# Designing a minibinder for Phytophthora prefoldin subunit 4

The target is prefoldin subunit 4 from Phytophthora.

Target sequence: MLAQQQEVEADVRKEDQLRINEFGRNNAALHEIREQKKALKDKLDTLDDANTDLMMGEGDNVQLFIGESFVEASEDFAQEYLEKRVEEANNELTKLQAEESKLEARQAALKKVLYGRFGQSINLEDK

Starting binder: SELERLLRRYGVPAELRGEDLVDVAMALVERMAEKASEEGRLTREQVRLLLRVARRELGDDYNAYKRVRKYIFRVVEENR

This is the structural model for those sequences.
């Protein structure tokens, strides 16, 4: 009888500990995702500037930075190349947004459970 | 916000500001292009500003951003 109560209490504490650990891991993952989103948005800004220069330029051949080398390319090839790079970056951004939303929903659920159990004795605010 | 400042500066109607952000952004592009046509054409800096604002406001919705981006470049082509 006493051992049974101790097992139940230990399981409850273990379950809560696992939720706290998951909350921490998810916060770290969210931080990483948000940094990656920022980097992609900065990359898109740079690509948009390149597209603007191409559209408003003289229409001659242009130099593109591909890999670690500059490559001379026609305006048409450059437009297609830049558009593909924009599409790739936006596709990745969309995937990150979906992951972020999933984790934010999970974090809200964990917060609700943990605050319900521990109230003011626990702080689950964002890092 | 910078979008709100631009909407006021270029006279985008207030009722549009509460609606679809794509429509609001396109209206801003039209108003900036109309004003630029009176004095020349959209400058490189104006185009970059429009793209940055669109990315900031719509960047989490790729299809919306892409529609506005394409519209901006279409307007640039028409002003050539």
């Amino acid at each position: 009888m006493l051992a049974q109560q101790q097992e139940v209490e230990a399981d409850v504490r273990k379950e809560d500990q696992l939720r706290i650990n998951e909350f921490g891991r998810n916060n770290a993952a969210l931080h990483e995702i948000r940094e990656q989103k920022k980097a992609l948005k900065d990359k898109l800004d740079t690509l948009d500037d390149a597209n603007t220069d191409l559209m408003m330029g003289e229409g001659d051949n242009v130099q593109l930075f591909i890999g670690e080398s500059f490559v001379e390319a026609s305006e048409d090839f450059a437009q297609e190349y830049l558009e593909k790079r924009v599409e790739e970056a936006n596709n990745e951004l969309t995937k990150l947004q979906a992951e972020e939303s999933k984790l934010e929903a999970r974090q809200a659920a964990l917060k609700k459970v943990l605050y319900g159990r521990f109230g003011q004795s626990i702080n689950l605010e964002d890092k | 916000s910078e979008l709100e400042r631009l909407l006021r500066r270029y006279g985008v109607p207030a009722e549009l500001r509460g609606e679809d952000l794509v429509d609001v952004a396109m209206a801003l592009v039209e108003r900036m292009a109309e004003k630029a046509s009176e004095e020349g054409r959209l400058t490189r800096e104006q185009v970059r500003l429009l793209l940055r604002v669109a990315r900031r406001e719509l960047g989490d919705d790729y299809n919306a951003y892409k529609r506005v981006r394409k519209y901006i470049f279409r307007v640039v082509e028409e002003n050539r």

All structures and effects on binding described here are computed, not measured.

## The face formed by binder helices 4 and 5

What happens when the binder takes the replacements Arg48 to Ile in helix 4 and Phe73 to Lys in helix 5?

Prediction: This design is a far better predicted binder and becomes the parent sequence. Ile48 stays against target Thr52 but gives up arginine's salt bridges to target Asp49 and Asp53. Where Phe73 lay against target Asn51, Thr52 and Met55, Lys73 keeps the Met55 contact and hydrogen-bonds to target Gln79. The binder also shifts, and neither replacement can be credited alone.

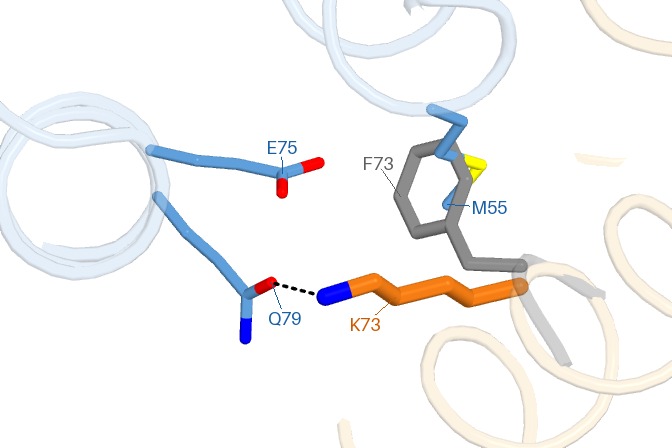
Phe73 to Lys, with the old binder overlaid on the new pose: old side chain gray, new orange, and target Met55, Glu75 and Gln79 blue. Here and below, any dashes link polar atoms that lie close in one sampled model; only those that persist from model to model count as bonds in the text.

What about Leu51 to Met in helix 4 with Tyr65 to Asp in helix 5?

Prediction: The pair is computed to be unfavorable and is dropped. Leu51 rests against target Asn51, Thr52 and Met55, whereas Met51 reaches only Met55. Asp65 loses tyrosine's glancing contact with target Val86, and its charge may suit this acidic surface poorly.

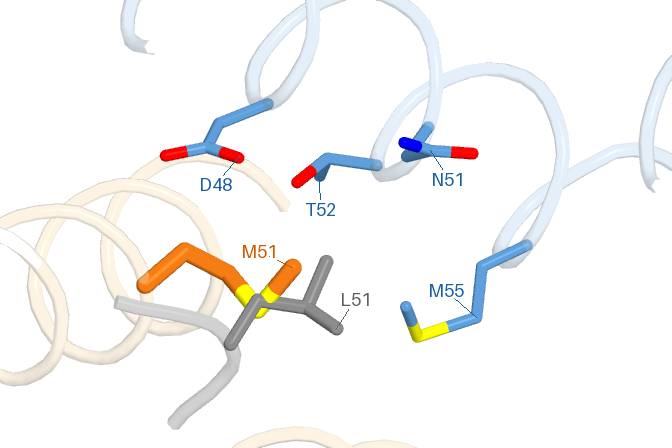
Leu51 to Met beside target Asp48, Asn51, Thr52 and Met55.

How does helix 4 respond to Ile48 to Val and Arg52 to Pro?

Prediction: The result is a far poorer predicted binder, so the parent sequence stays. In the parent, Ile48 meets target Thr52, and binder Arg52 forms salt bridges to target Asp45, Asp48 and Asp49. The new design cannot be placed reliably, but proline removes that positive charge and probably disrupts the helix.

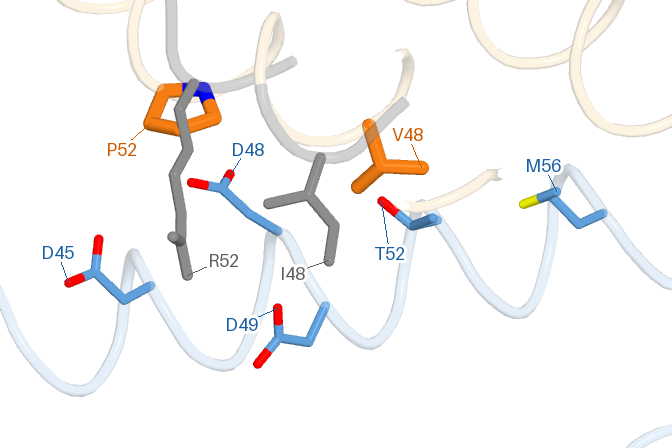
Arg52 to Pro and Ile48 to Val, overlaid on the earlier pose, with target Asp45, Asp48, Asp49 and Thr52.

What follows from Arg44 to Met and Leu51 to Tyr in helix 4, plus Arg69 to Gln in helix 5?

Prediction: These replacements are computed to be strongly unfavorable and are not kept. No dependable complex emerges. The salt bridges from Arg44 to target Asp53 and from Arg69 to target Glu83 are no longer possible, and tyrosine may crowd leucine's place beside target Met55.

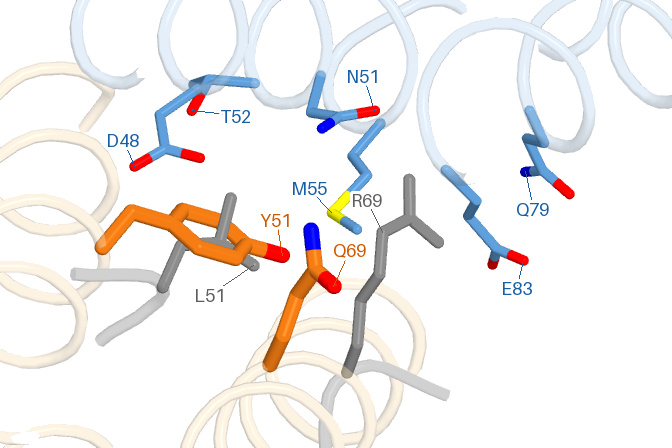
Leu51 to Tyr and Arg69 to Gln near target Asn51, Thr52, Met55, Gln79 and Glu83.

How do Val47 to Thr and Arg52 to Asn in helix 4 fare with Arg80 to Lys in the binder's tail?

Prediction: They give a much poorer predicted binder, which is set aside. Its position on the target is uncertain. Threonine adds polarity where Val47 meets target Thr52 and Met56, and asparagine cannot reproduce Arg52's salt bridges. Lys80 may also miss arginine's hydrogen bond to the backbone of target Gly57.

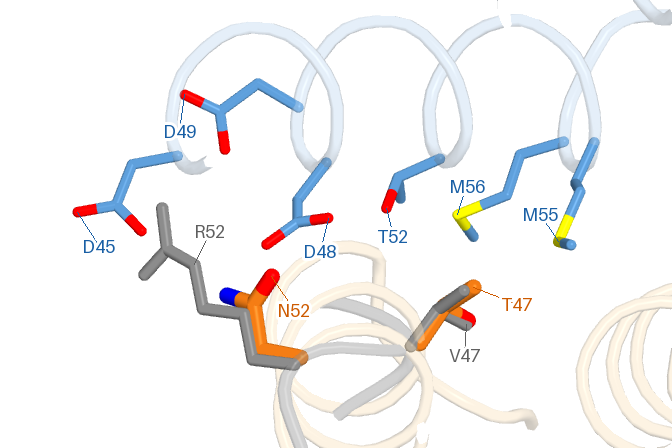
Arg52 to Asn and Val47 to Thr, overlaid on the earlier pose, with target Asp45, Asp48, Asp49, Thr52 and Met56.

What is the effect of Ile48 to Arg with Lys66 to Phe in helix 5?

Prediction: The combination is computed to be unfavorable, leaving the parent sequence in place. Arg48 adds a salt bridge to target Asp49, and Phe66 lies against target Glu83, which lysine only grazed. However, binder Arg52 loses its hold on target Asp45, which may offset those gains here.

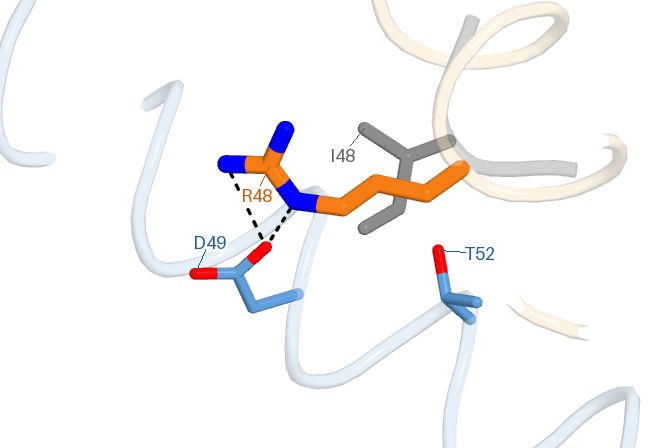
Ile48 to Arg beside target Asp49 and Thr52.

What if Arg44 to Lys, Val47 to Thr and Arg69 to Leu come together?

Prediction: This is a far poorer predicted binder and is discarded. With no trustworthy placement, any explanation is tentative. Leucine cannot make Arg69's hydrogen bond to target Asn51 or its salt bridge to target Glu83, while the other replacements may disturb contacts around target Asp53 and Met56.

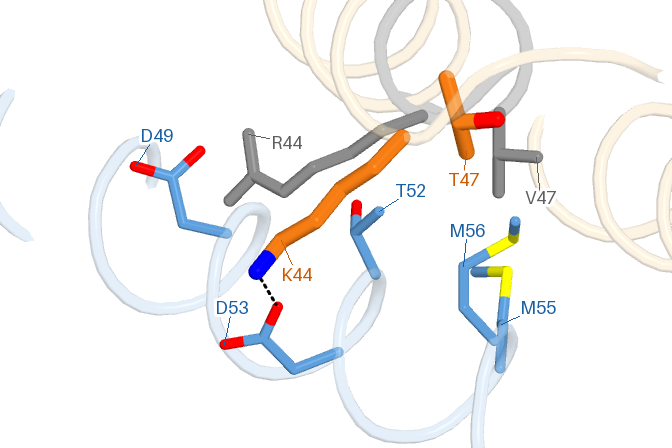
Arg44 to Lys and Val47 to Thr near target Thr52, Asp53, Met55 and Met56.

## Around target Met55 and Met56

What does Arg69 to Phe do on its own?

Prediction: It is computed to be favorable, and Phe69 joins the parent sequence. Arginine's hydrogen bond to target Asn51 and salt bridge to target Glu83 give way to a ring lying against Asn51 and Met55. Aromatic rings pair well with methionine, which may explain the gain. Elsewhere, binder Arg55 and Asp60 gain hydrogen bonds to target Asn90 and Gln97, respectively.

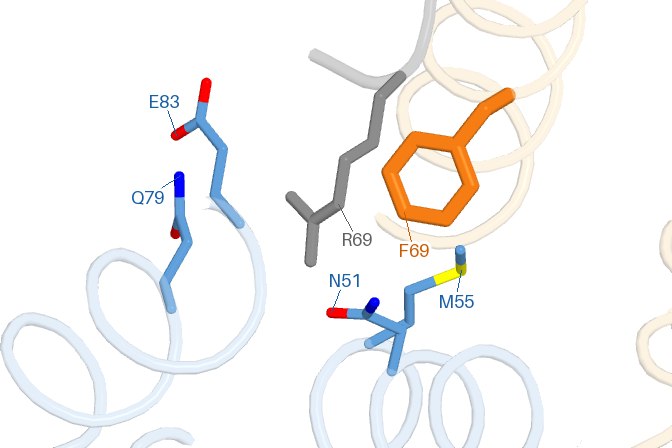
Arg69 to Phe among target Asn51, Met55, Gln79 and Glu83.

And Leu16 to Val in helix 2, paired with Lys73 to Phe?

Prediction: A much poorer predicted binder results, and neither replacement is kept. Position 16 has no consistent target contact with either side chain. Phe73 retains lysine's contact with target Met55 and adds target Gln79, so the contacts do not explain the drop.

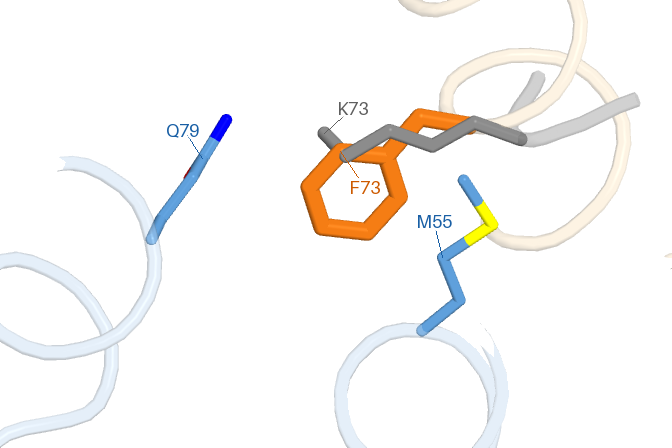
Lys73 to Phe beside target Met55 and Gln79.

How does the binder take Arg44 to Trp in helix 4 and Val76 to Trp in helix 5?

Prediction: The pair is computed to be highly unfavorable and is left behind. The complex cannot be modelled with confidence. Trp44 forfeits the salt bridge to target Asp53, and Trp76 may be too bulky for valine's place against target Met55 and Met56.

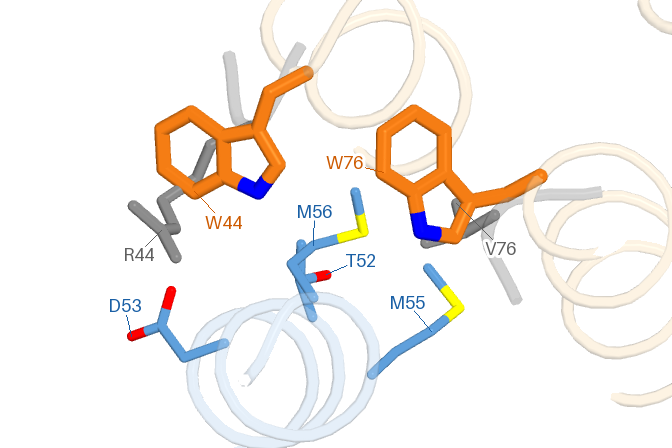
Arg44 to Trp and Val76 to Trp near target Thr52, Asp53, Met55 and Met56.

What comes of Arg44 to Lys with the helix 5 replacements Phe69 to Ala and Glu77 to Phe?

Prediction: The design is a far poorer predicted binder, and the parent sequence stands. No reliable arrangement is found. Alanine removes the ring that meets target Asn51 and Met55, and lysine may reach target Asp53 less well than arginine. Glu77 only brushes target Met55, so it has little contact to lose.

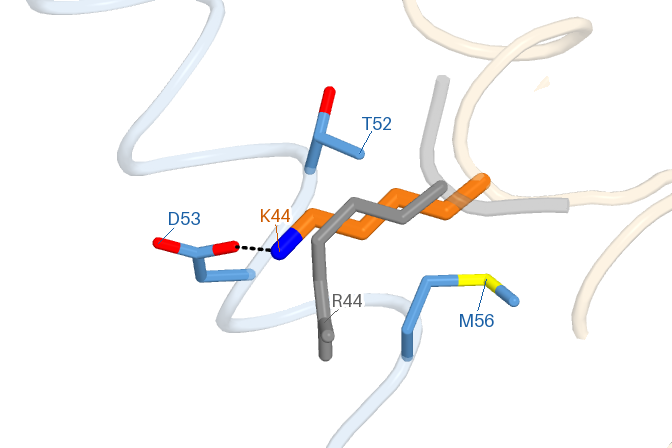
Arg44 to Lys beside target Thr52, Asp53 and Met56.

What do Ile48 to Arg, Phe69 to Met and Lys73 to Phe do together?

Prediction: They are computed to be strongly unfavorable and are not carried forward. Arg48 pairs with target Asp49 and Asp53, and Phe73 meets target Asn51 as well as Met55. But Met69 has no lasting contact where the ring sat, and binder Arg52 loses salt bridges to target Asp45 and Asp49. These losses may outweigh the gains.

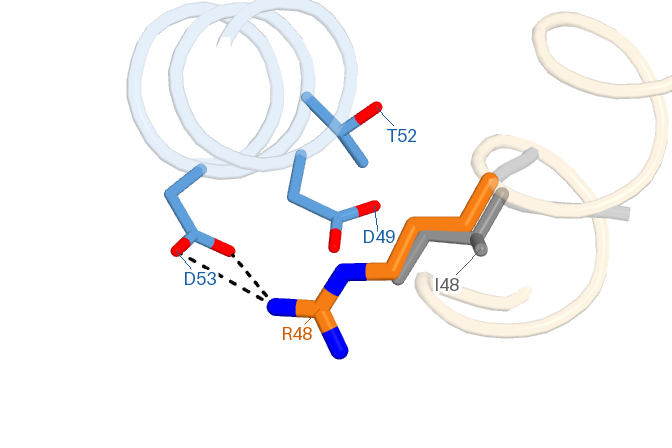
Ile48 to Arg with target Asp49, Thr52 and Asp53.

## Along binder helix 5 and its adjoining loop

What about Ile48 to Arg with Tyr62 to Met and Glu77 to Arg, at opposite ends of helix 5?

Prediction: This is a better predicted binder, and all three replacements enter the parent sequence. Where glutamate only grazed the target, Arg77 hydrogen-bonds to the backbone of target Leu54, Met55 and Gly57 and forms a salt bridge to target Glu75. A target helix ends here, and its exposed carbonyls plausibly welcome a positive charge. Arg48 adds a salt bridge to target Asp49, while Met62 keeps tyrosine's contact with target Glu87 but not Val86 or Asn90. The individual contributions cannot be separated here.

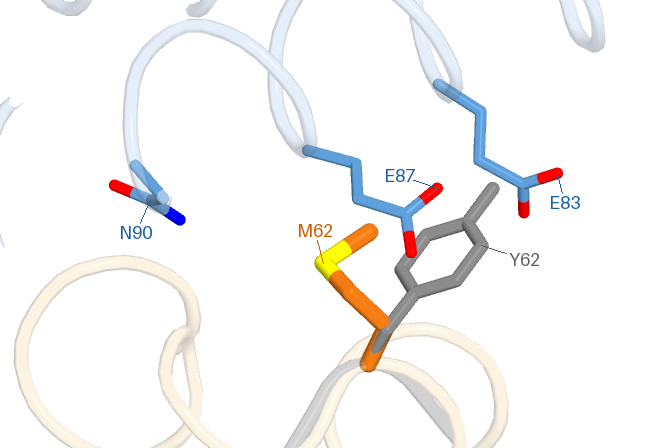
Tyr62 to Met, with the old binder overlaid on the new pose, near target Glu83, Glu87 and Asn90.

How does Arg77 to Pro fare alone?

Prediction: The replacement is computed to be unfavorable, so Arg77 stays. Proline touches target Met56 but loses the backbone hydrogen bonds and the salt bridge to target Glu75. This suggests that those interactions matter, although proline may also strain the helix.

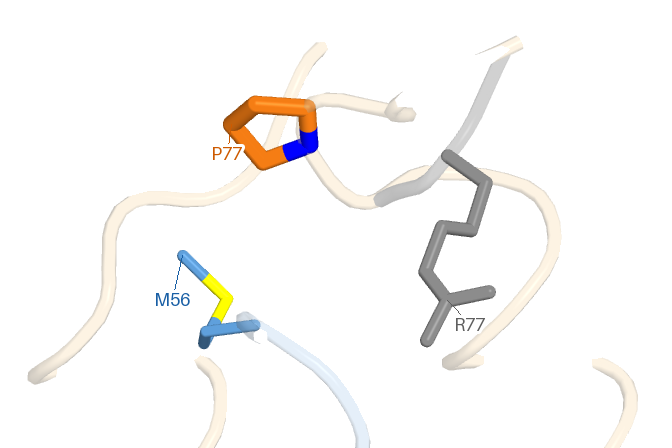
Arg77 to Pro, with the old binder overlaid on the new pose, beside target Met56.

What is the effect of Arg80 to Trp in the tail?

Prediction: It is computed to be roughly neutral, and the parent sequence is retained. Arg80 only skims target Met55 through Glu58, and Trp80 only skims Met56, so this position seems to contribute little here.

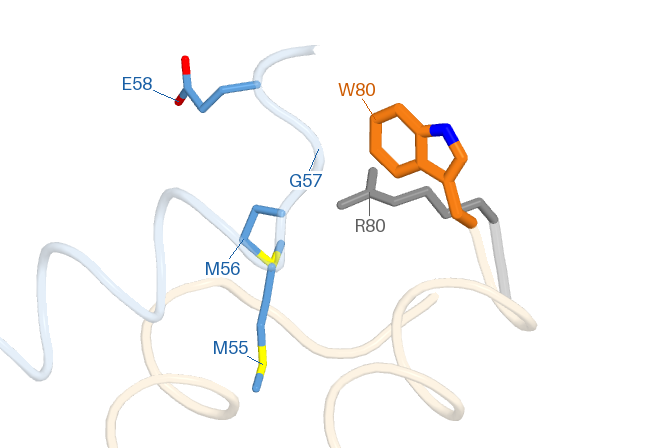
Arg80 to Trp near target Met55, Met56, Gly57 and Glu58.

What happens with Lys66 to Tyr?

Prediction: The design is a poorer predicted binder, so Lys66 remains. Tyrosine keeps the contact with target Glu83 and adds a hydrogen bond to target Gln79. However, binder Val47 loses target Met55, and binder Arg55 and Tyr65 lose target Val86. Those losses, or the removal of a positive charge near Glu83, may be responsible.

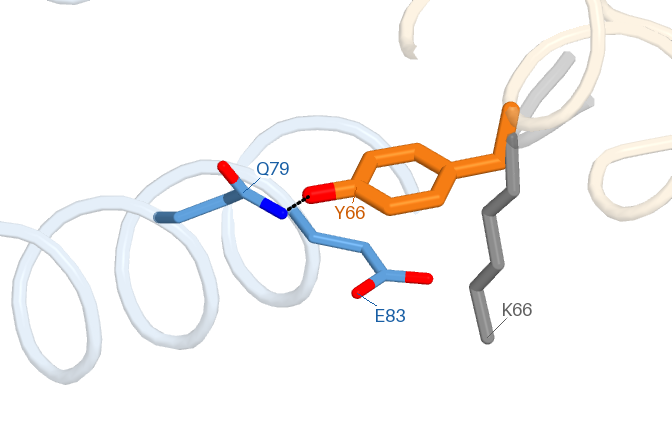
Lys66 to Tyr beside target Gln79 and Glu83.

## The whole interface

The best design carries Tyr62 to Met, Arg69 to Phe, Phe73 to Lys and Glu77 to Arg, with the original Arg48 restored. It is a far better predicted binder than the starting design, and its interface is modelled with confidence.

Final sequence: SELERLLRRYGVPAELRGEDLVDVAMALVERMAEKASEEGRLTREQVRLLLRVARRELGDDMNAYKRVFKYIKRVVRENR

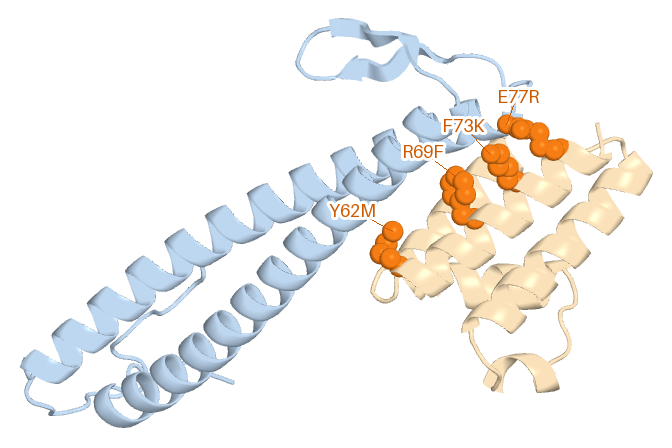
The final complex, with the target pale blue, the binder pale orange and side chains that differ from the start as orange spheres.

The predictions favor a nonpolar center surrounded by positive charge. Binder Val47, Leu51, Phe69 and Ile72 together cover the target patch of Asn51, Thr52, Met55 and Met56. The clearest evidence is at position 69, where phenylalanine alone improves on arginine.

Around that center, binder Arg44 pairs with target Asp53, binder Arg55 with target Asp45 and Asp48, and binder Lys73 and Arg77 with target Glu75. Arg77 also reaches the target backbone, and Lys66 sits against target Glu83. Binder position 48 is less settled, since both isoleucine and arginine appear in improved designs, and position 80 tolerates tryptophan.

Single replacements argue against proline at binder position 77 and tyrosine at 66. The predictions also disfavor designs that restore Phe73, replace Arg44, Leu51 or Arg52, make Val47 polar or enlarge Val76 to tryptophan, although those changes appear only in combination with others.